Biochemist: The target is the nitrite reductase small subunit NirD from Actinomycetes: MSSTVVCRLDQLTPNLGAAALLENDRQIALFRLQSGESETVYAVDNVDPYTGVGVLSRGIVGEHDGRPVVASPLLKQKFYLDTGESLQGDEKSLATYTVGIDDGNVVISE

The starting antibody Fv, numbered sequentially along each chain, is: VH: QITLKESGPTLVKPTQTLTLTCTVSGFLEPTDLSHWIRQPPGKALEWLGVIGYLDAKEYNAAFMSRLTITKDNSKNQVVLTMNNMDPVDTATYYCARDKLFIDALVYWGQGTLVTVSS VL: DIQMTQSPSSLSASVGDRVTITCKASQDVRFFLAWYQQKPGKAPKLLIYDASKRHTGVPDRFSGSGYGTDFTFTISSLQPEDIATYFCQQTVPFPYTFGQGTKLEIK

A model of the two together, with the target as the first chain:
Amino acid sequence: MSSTVVCRLDQLTPNLGAAALLENDRQIALFRLQSGESETVYAVDNVDPYTGVGVLSRGIVGEHDGRPVVASPLLKQKFYLDTGESLQGDEKSLATYTVGIDDGNVVISE
Amino acid sequence: QITLKESGPTLVKPTQTLTLTCTVSGFLEPTDLSHWIRQPPGKALEWLGVIGYLDAKEYNAAFMSRLTITKDNSKNQVVLTMNNMDPVDTATYYCARDKLFIDALVYWGQGTLVTVSS
Amino acid sequence: DIQMTQSPSSLSASVGDRVTITCKASQDVRFFLAWYQQKPGKAPKLLIYDASKRHTGVPDRFSGSGYGTDFTFTISSLQPEDIATYFCQQTVPFPYTFGQGTKLEIK
């Protein structure tokens, strides 16, 4: 199991996506979301599986049935940020990554 | 309030190219998708295609060989071009738009009947 | 492509009746199903999205239910202005597909 520090938490703008690179140039999208006083950082693949283009960090964050989602900016295919499941169908899901915050650092575990 | 209106010819001869323009009045979100749908007289609606952000597109495979959808954001227009029209293409043509996080066609134009005949 | 099949194709009912229309998808569409009302000579109007959510401004006599492949649309107490054709649409990956419609008339 490996861990990668990808950025400082304060470099993430709440409710907007940010792109990061992991080992072997794997692209991920990070989303810093607030619920009341608590925050959660979600990490998913940046590549939109419907189009093959790495644009999910530029996606629009929203909510469906109380769960956070991201809509791809291209054709608005939507994905749950907690599971990566596509709202349009399971076969086009995103990989998700475990995110930790360690002393203000955003850490991705693979 | 958002309104959509289709404009273009109402009579087209077989083999000609149809060009229809959908003009949006009101606010246009760059990320909202624009769709073209048609309805042959007395028949079910048929989805033709969609255009979204950065000209991302999807066409119904049944029409894709002769169908082009483009947009001009400076004029708030979405344009349907359909080549090689045939009498079976006689239908009312609609443009429609979705809305953020509503998985449905929320805004519809009034439609325009296009008749294809000699 | 996902085929949408509605039942019945036409229906006649009295004011105040409960009306039920069904829609069946050829593949699992989960909750991605919309219902529309189309009056003669007019564009469709969205009533229900995500199988059961009423669109803004839609009267509460209109409702939808279902998940997967079998969906139901209900008008709890039919009104004279409800004369229209009603149809379902799946909103899963493209191409979008529509039911053939149910023509509703008042006796």

Structural biologist: All the structures and binding effects we discuss are predicted by computation, not measured experimentally.

Biochemist: What does VH L54K with VL D50Y do?

Structural biologist: The pair is predicted to be tolerated, with no gain, so the start remains the running best. VH Leu54 rests against target Leu74, whereas lysine puts a positive charge near target Arg58. VL Asp50 hydrogen-bonds to target His64, while tyrosine only grazes target Lys78. Both exchanges look unfavorable, so the contacts don't explain the neutral result.

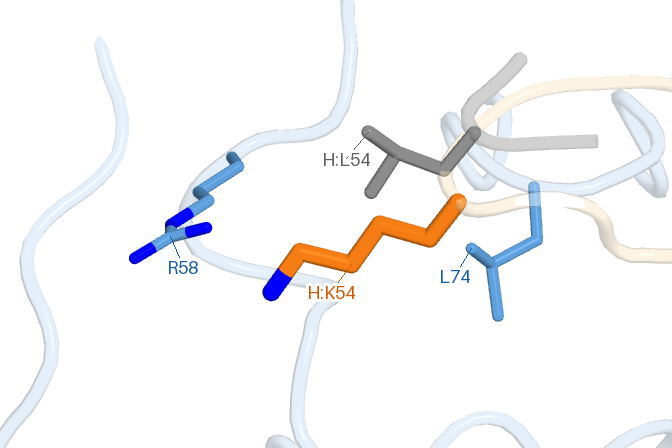
VH L54K, with the old side chain in gray, the new one in orange, and target Arg58 and Leu74 in blue. These views use one predicted model apiece and draw its polar contacts as dashes; the description keeps to bonds found in a majority of the models.

Biochemist: And VH A56W with VL K53S?

Structural biologist: Predicted stability hardly changes, and neither is kept. Tryptophan retains alanine's contacts with target Leu74 and Leu75 and reaches target Thr51 and Val53. Serine gives up the salt bridge from VL Lys53 to target Asp65, and the bridge from VH Asp32 to target Lys76 also goes. Gains and losses may cancel.

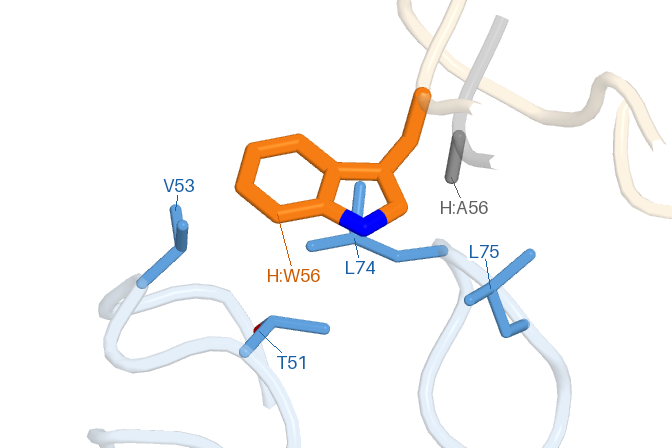
VH A56W beside target Thr51, Val53, Leu74 and Leu75.

Biochemist: What about VH Y53E, in CDR-H2?

Structural biologist: It is predicted to be tolerated, leaving the running best unchanged. Tyrosine lies against target Pro73 and shares a backbone hydrogen bond with target Leu74. Glutamate only skims both, which suggests the ring is dispensable in this design.

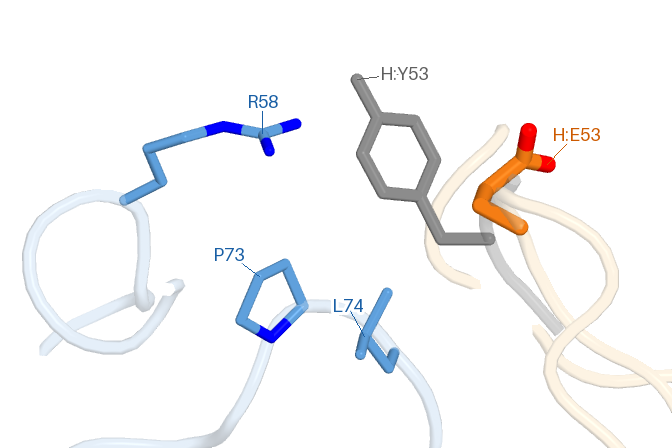
VH Y53E with target Arg58, Pro73 and Leu74.

Biochemist: How does VH D103T, in CDR-H3, fare?

Structural biologist: This substitution is predicted to stabilize the complex and enters the running best. Aspartate's salt bridge to target Lys78 gives way to threonine packing against target Lys76. VH Leu100 gains a backbone hydrogen bond to that same Lys76, and VH Tyr53 a hydrogen bond to target Arg58, although VL Arg30 loses its bridge to target Glu85. A small neutral residue is easier to bury than a charged one and may let the loop settle better.

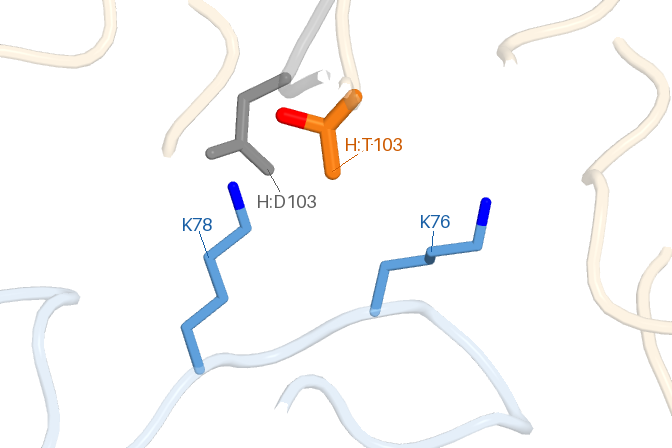
VH D103T near target Lys76 and Lys78, with the old binder laid onto the new pose.

Biochemist: What happens with VH A56Q and VL F31T?

Structural biologist: Together they are predicted to be severely damaging and are dropped. In the running best, VH Ala56 touches target Leu74 and Leu75, and VL Phe31 touches target His64 and Leu87. The variant cannot be placed reliably on the target, so its contacts are unknown and neither substitution can be singled out.

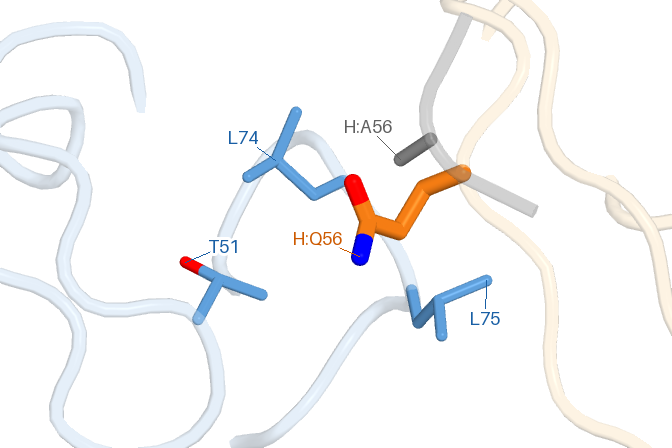
VH A56Q with target Thr51, Leu74 and Leu75.

Biochemist: And VH F101N?

Structural biologist: It is predicted to destabilize the complex greatly, so phenylalanine stays. Its ring reaches from CDR-H3 across the target's strands, covering Ile60, Val61, Gly62, Val69, Ala71 and Lys78. Asparagine makes no lasting contact. This largely nonpolar patch appears to need a broad hydrophobic partner, which a short amide cannot supply.

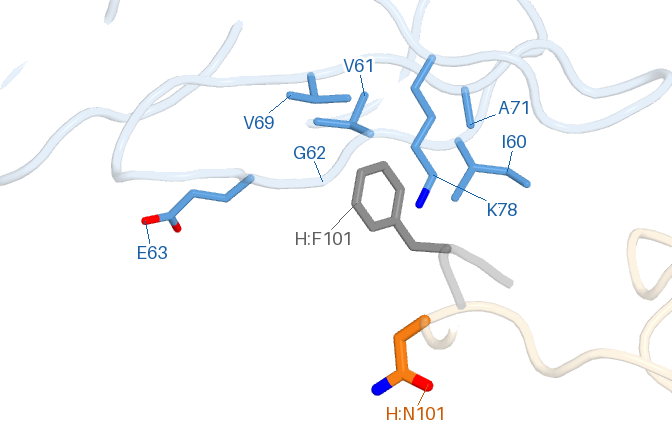
VH F101N with target Ile60, Val61, Gly62, Val69, Ala71 and Lys78.

Biochemist: The next step pairs VH A56W with VL R30L. What is the result?

Structural biologist: The combination is predicted to be very damaging and is set aside. VL Arg30 hydrogen-bonds to the backbone of target Leu87 and lies along target Gln88 and Gly89. A leucine side chain cannot make that bond, but there is no dependable model of the new interface. The tryptophan is tolerated earlier with a different partner and background, which doesn't clear it here.

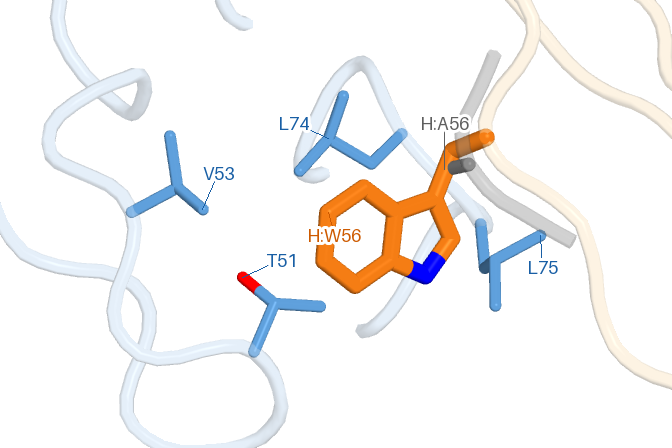
VH A56W near target Thr51, Val53, Leu74 and Leu75.

Biochemist: What about VH D32F with VL F31R?

Structural biologist: They are predicted to destabilize the complex sharply, and neither is retained. VH Asp32 forms a salt bridge with target Lys76, which phenylalanine scarcely reaches. On VL, arginine trades packing against target His64 and Leu87 for a bridge to target Asp65. VH Thr31 and VH Tyr53 also leave target Pro73, so the new charge pair apparently cannot offset the combined losses.

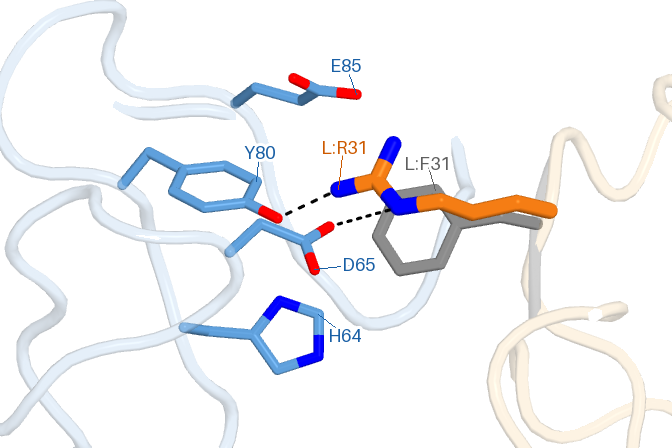
VL F31R near target His64, Asp65, Tyr80 and Glu85, with the old binder laid onto the new pose.

Biochemist: And VH L33F with VL D50A?

Structural biologist: This step is predicted to be highly damaging, so the running best stands. VH Leu33, in CDR-H1, nestles against target Leu75 and Lys76, while VL Asp50 has no persistent contact in this background. The ring might crowd the site, but with two changes and no trustworthy placement, that is conjecture.

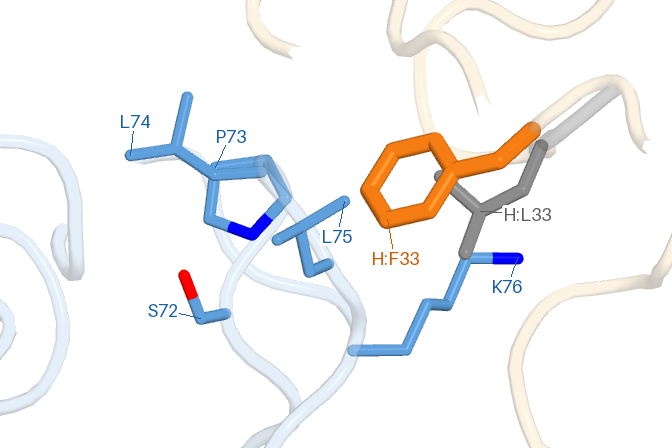
VH L33F laid onto the earlier design's pose, with target Ser72 through Lys76.

Biochemist: What does VH L33W do alone?

Structural biologist: It is predicted to destabilize the complex severely, and leucine is kept. Tryptophan still touches target Leu75 and Lys76 and adds target Leu74. However, VH Thr31 loses target Pro73, VH Asp32 loses target Lys76, and VH Tyr53 loses target Arg58. I infer that a bulky ring here disturbs the surrounding fit, which would agree with the phenylalanine result.

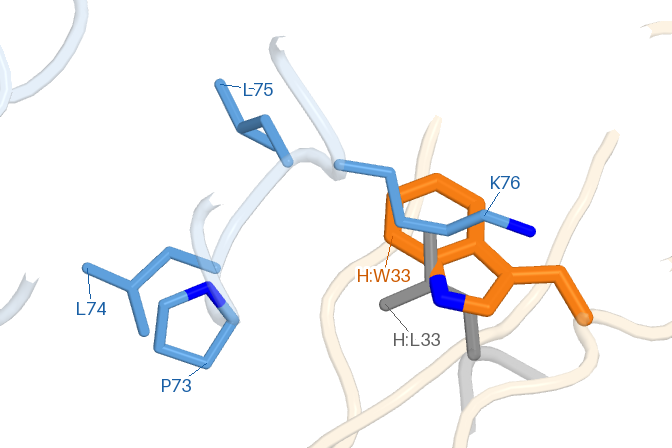
VH L33W with target Pro73, Leu74, Leu75 and Lys76.

Biochemist: How about VH L100G with VL F31N?

Structural biologist: The pair is predicted to be advantageous, and both join the running best. Glycine preserves leucine's backbone hydrogen bond to target Lys76, which needs no side chain. Asparagine replaces phenylalanine's packing against target His64 and Leu87 with a hydrogen bond to that histidine. VL Arg30 and VL Phe32 close in on the histidine too, and the arginine regains its bridge to target Glu85. CDR-L1 may fit better, though neither substitution is isolated.

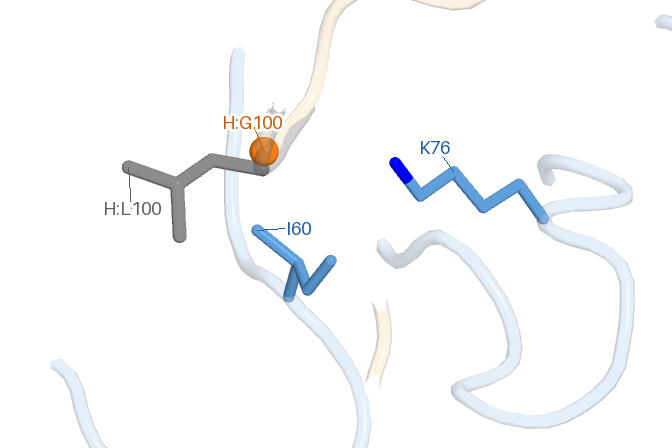
VH L100G with target Ile60 and Lys76.

Biochemist: And VH D98L?

Structural biologist: That is predicted to be strongly damaging and is discarded. VH Asp98, in CDR-H3, both lies against target Lys76 and forms a salt bridge with it. Leucine is similar in size but uncharged, and hardly meets the lysine. VH Thr103 loses its packing there as well, so the charge pair probably helps anchor the loop.

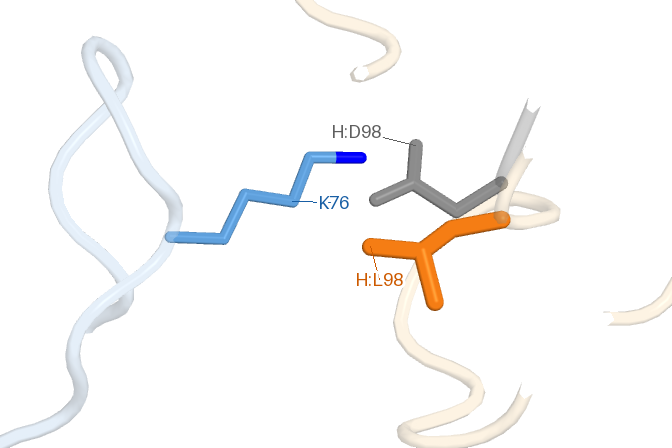
VH D98L beside target Lys76.

Biochemist: What comes of VH K99Q/G100Y?

Structural biologist: These are predicted to be tolerated, without benefit, and aren't carried forward. Glutamine, like the lysine it replaces, only brushes target Lys76, and tyrosine keeps glycine's backbone hydrogen bond to it. That bond survives with leucine, glycine or tyrosine, suggesting that VH position 100 works mainly through its backbone.

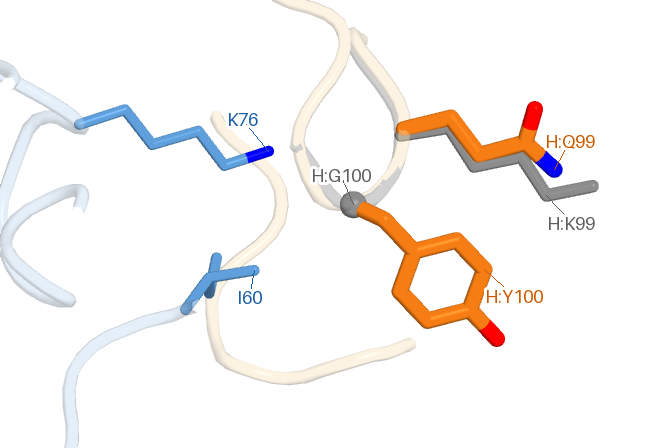
VH K99Q/G100Y with target Ile60 and Lys76.

Biochemist: And VL R30W/N31T, in CDR-L1?

Structural biologist: The pair is predicted to destabilize the complex and isn't adopted. Threonine maintains asparagine's hydrogen bond to target His64. Tryptophan spreads over target His64, Leu87, Gln88 and Gly89 but gives up arginine's bridge to target Glu85, and VH Phe101 loses a backbone hydrogen bond to target Lys78. The extra packing may not repay those polar losses.

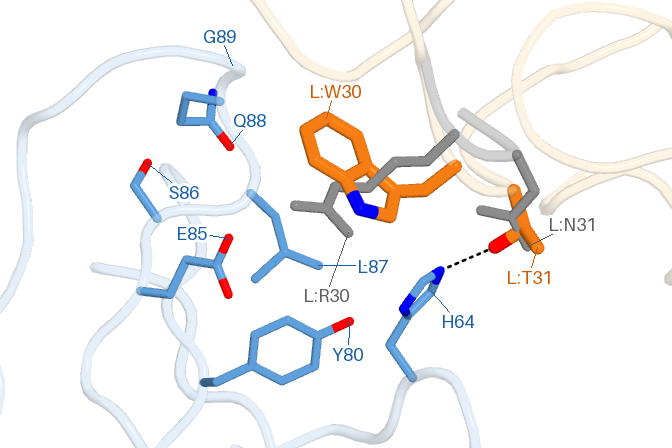
VL R30W/N31T with target His64, Tyr80 and Glu85 through Gly89.

Biochemist: What about VH L54Y?

Structural biologist: It is predicted to be neutral, so leucine remains. Either side chain leans on target Leu74. VH Thr31 gains contacts with target Ile60 and Lys76, while VH Asp32 loses its salt bridge and VH Tyr53 its hydrogen bond to target Arg58. It looks like an even exchange.

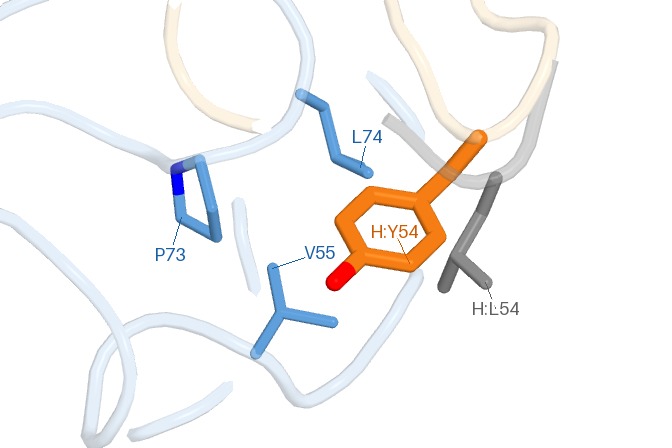
VH L54Y with target Val55, Pro73 and Leu74.

Biochemist: How does VL T91D/P93S, in CDR-L3, fare?

Structural biologist: It is predicted to be advantageous and becomes the running best. Serine sits against target Gln88, which proline only grazes, while neither residue at VL position 91 holds a target contact. Elsewhere, VH Val50 meets target Leu75, VH Tyr53 gains a backbone hydrogen bond with target Leu74, and VH Thr103 hydrogen-bonds to target Lys78 as VH Phe101 loses its own bond there. The benefit may be partly indirect and cannot be assigned to either substitution.

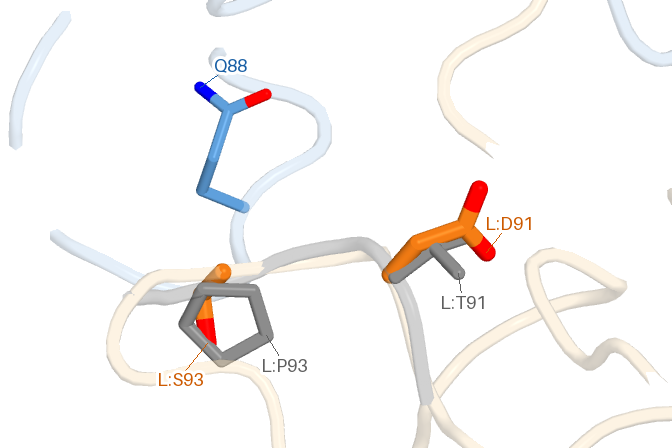
VL T91D/P93S with target Gln88.

Biochemist: Which design ranks highest overall?

Structural biologist: The one carrying VH L100G/D103T and VL F31N/T91D/P93S, predicted to form a far more stable complex than the start: VH: QITLKESGPTLVKPTQTLTLTCTVSGFLEPTDLSHWIRQPPGKALEWLGVIGYLDAKEYNAAFMSRLTITKDNSKNQVVLTMNNMDPVDTATYYCARDKGFITALVYWGQGTLVTVSS VL: DIQMTQSPSSLSASVGDRVTITCKASQDVRNFLAWYQQKPGKAPKLLIYDASKRHTGVPDRFSGSGYGTDFTFTISSLQPEDIATYFCQQDVSFPYTFGQGTKLEIK

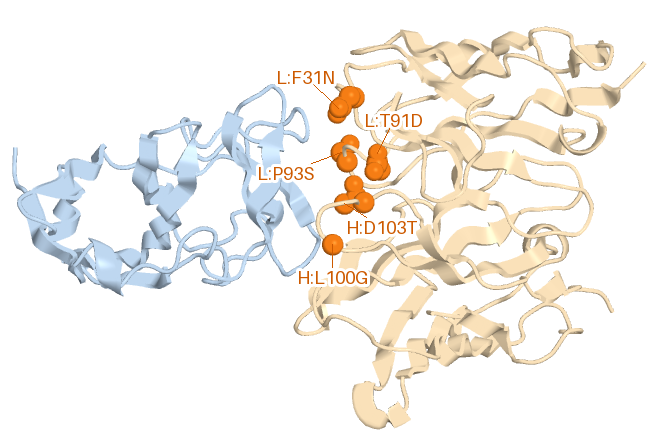
The whole final complex, with the target pale blue, the binder pale orange and side chains that differ from the start as orange spheres.

Biochemist: So what does this target want from a binder?

Structural biologist: The predictions most clearly favor a broad hydrophobic ring at VH 101 over the strands around target Ile60, a carboxylate at VH 98 for target Lys76, and a leucine-sized side chain at VH 33 against target Leu75 and Lys76. At VH 103, they prefer neutral threonine to aspartate.

Paired substitutions give less certain support to VL Arg30 near target Glu85, VL Asn31 at target His64 together with VH Gly100, and VL Ser93 at target Gln88 together with VL Asp91. VH positions 53, 54, 99 and 100 appear more permissive.

The predictions argue against an aromatic ring at VH 33, a small polar residue at VH 101, or removing the charge at VH 98. They also caution against chasing an extra contact or salt bridge at the expense of the surrounding fit.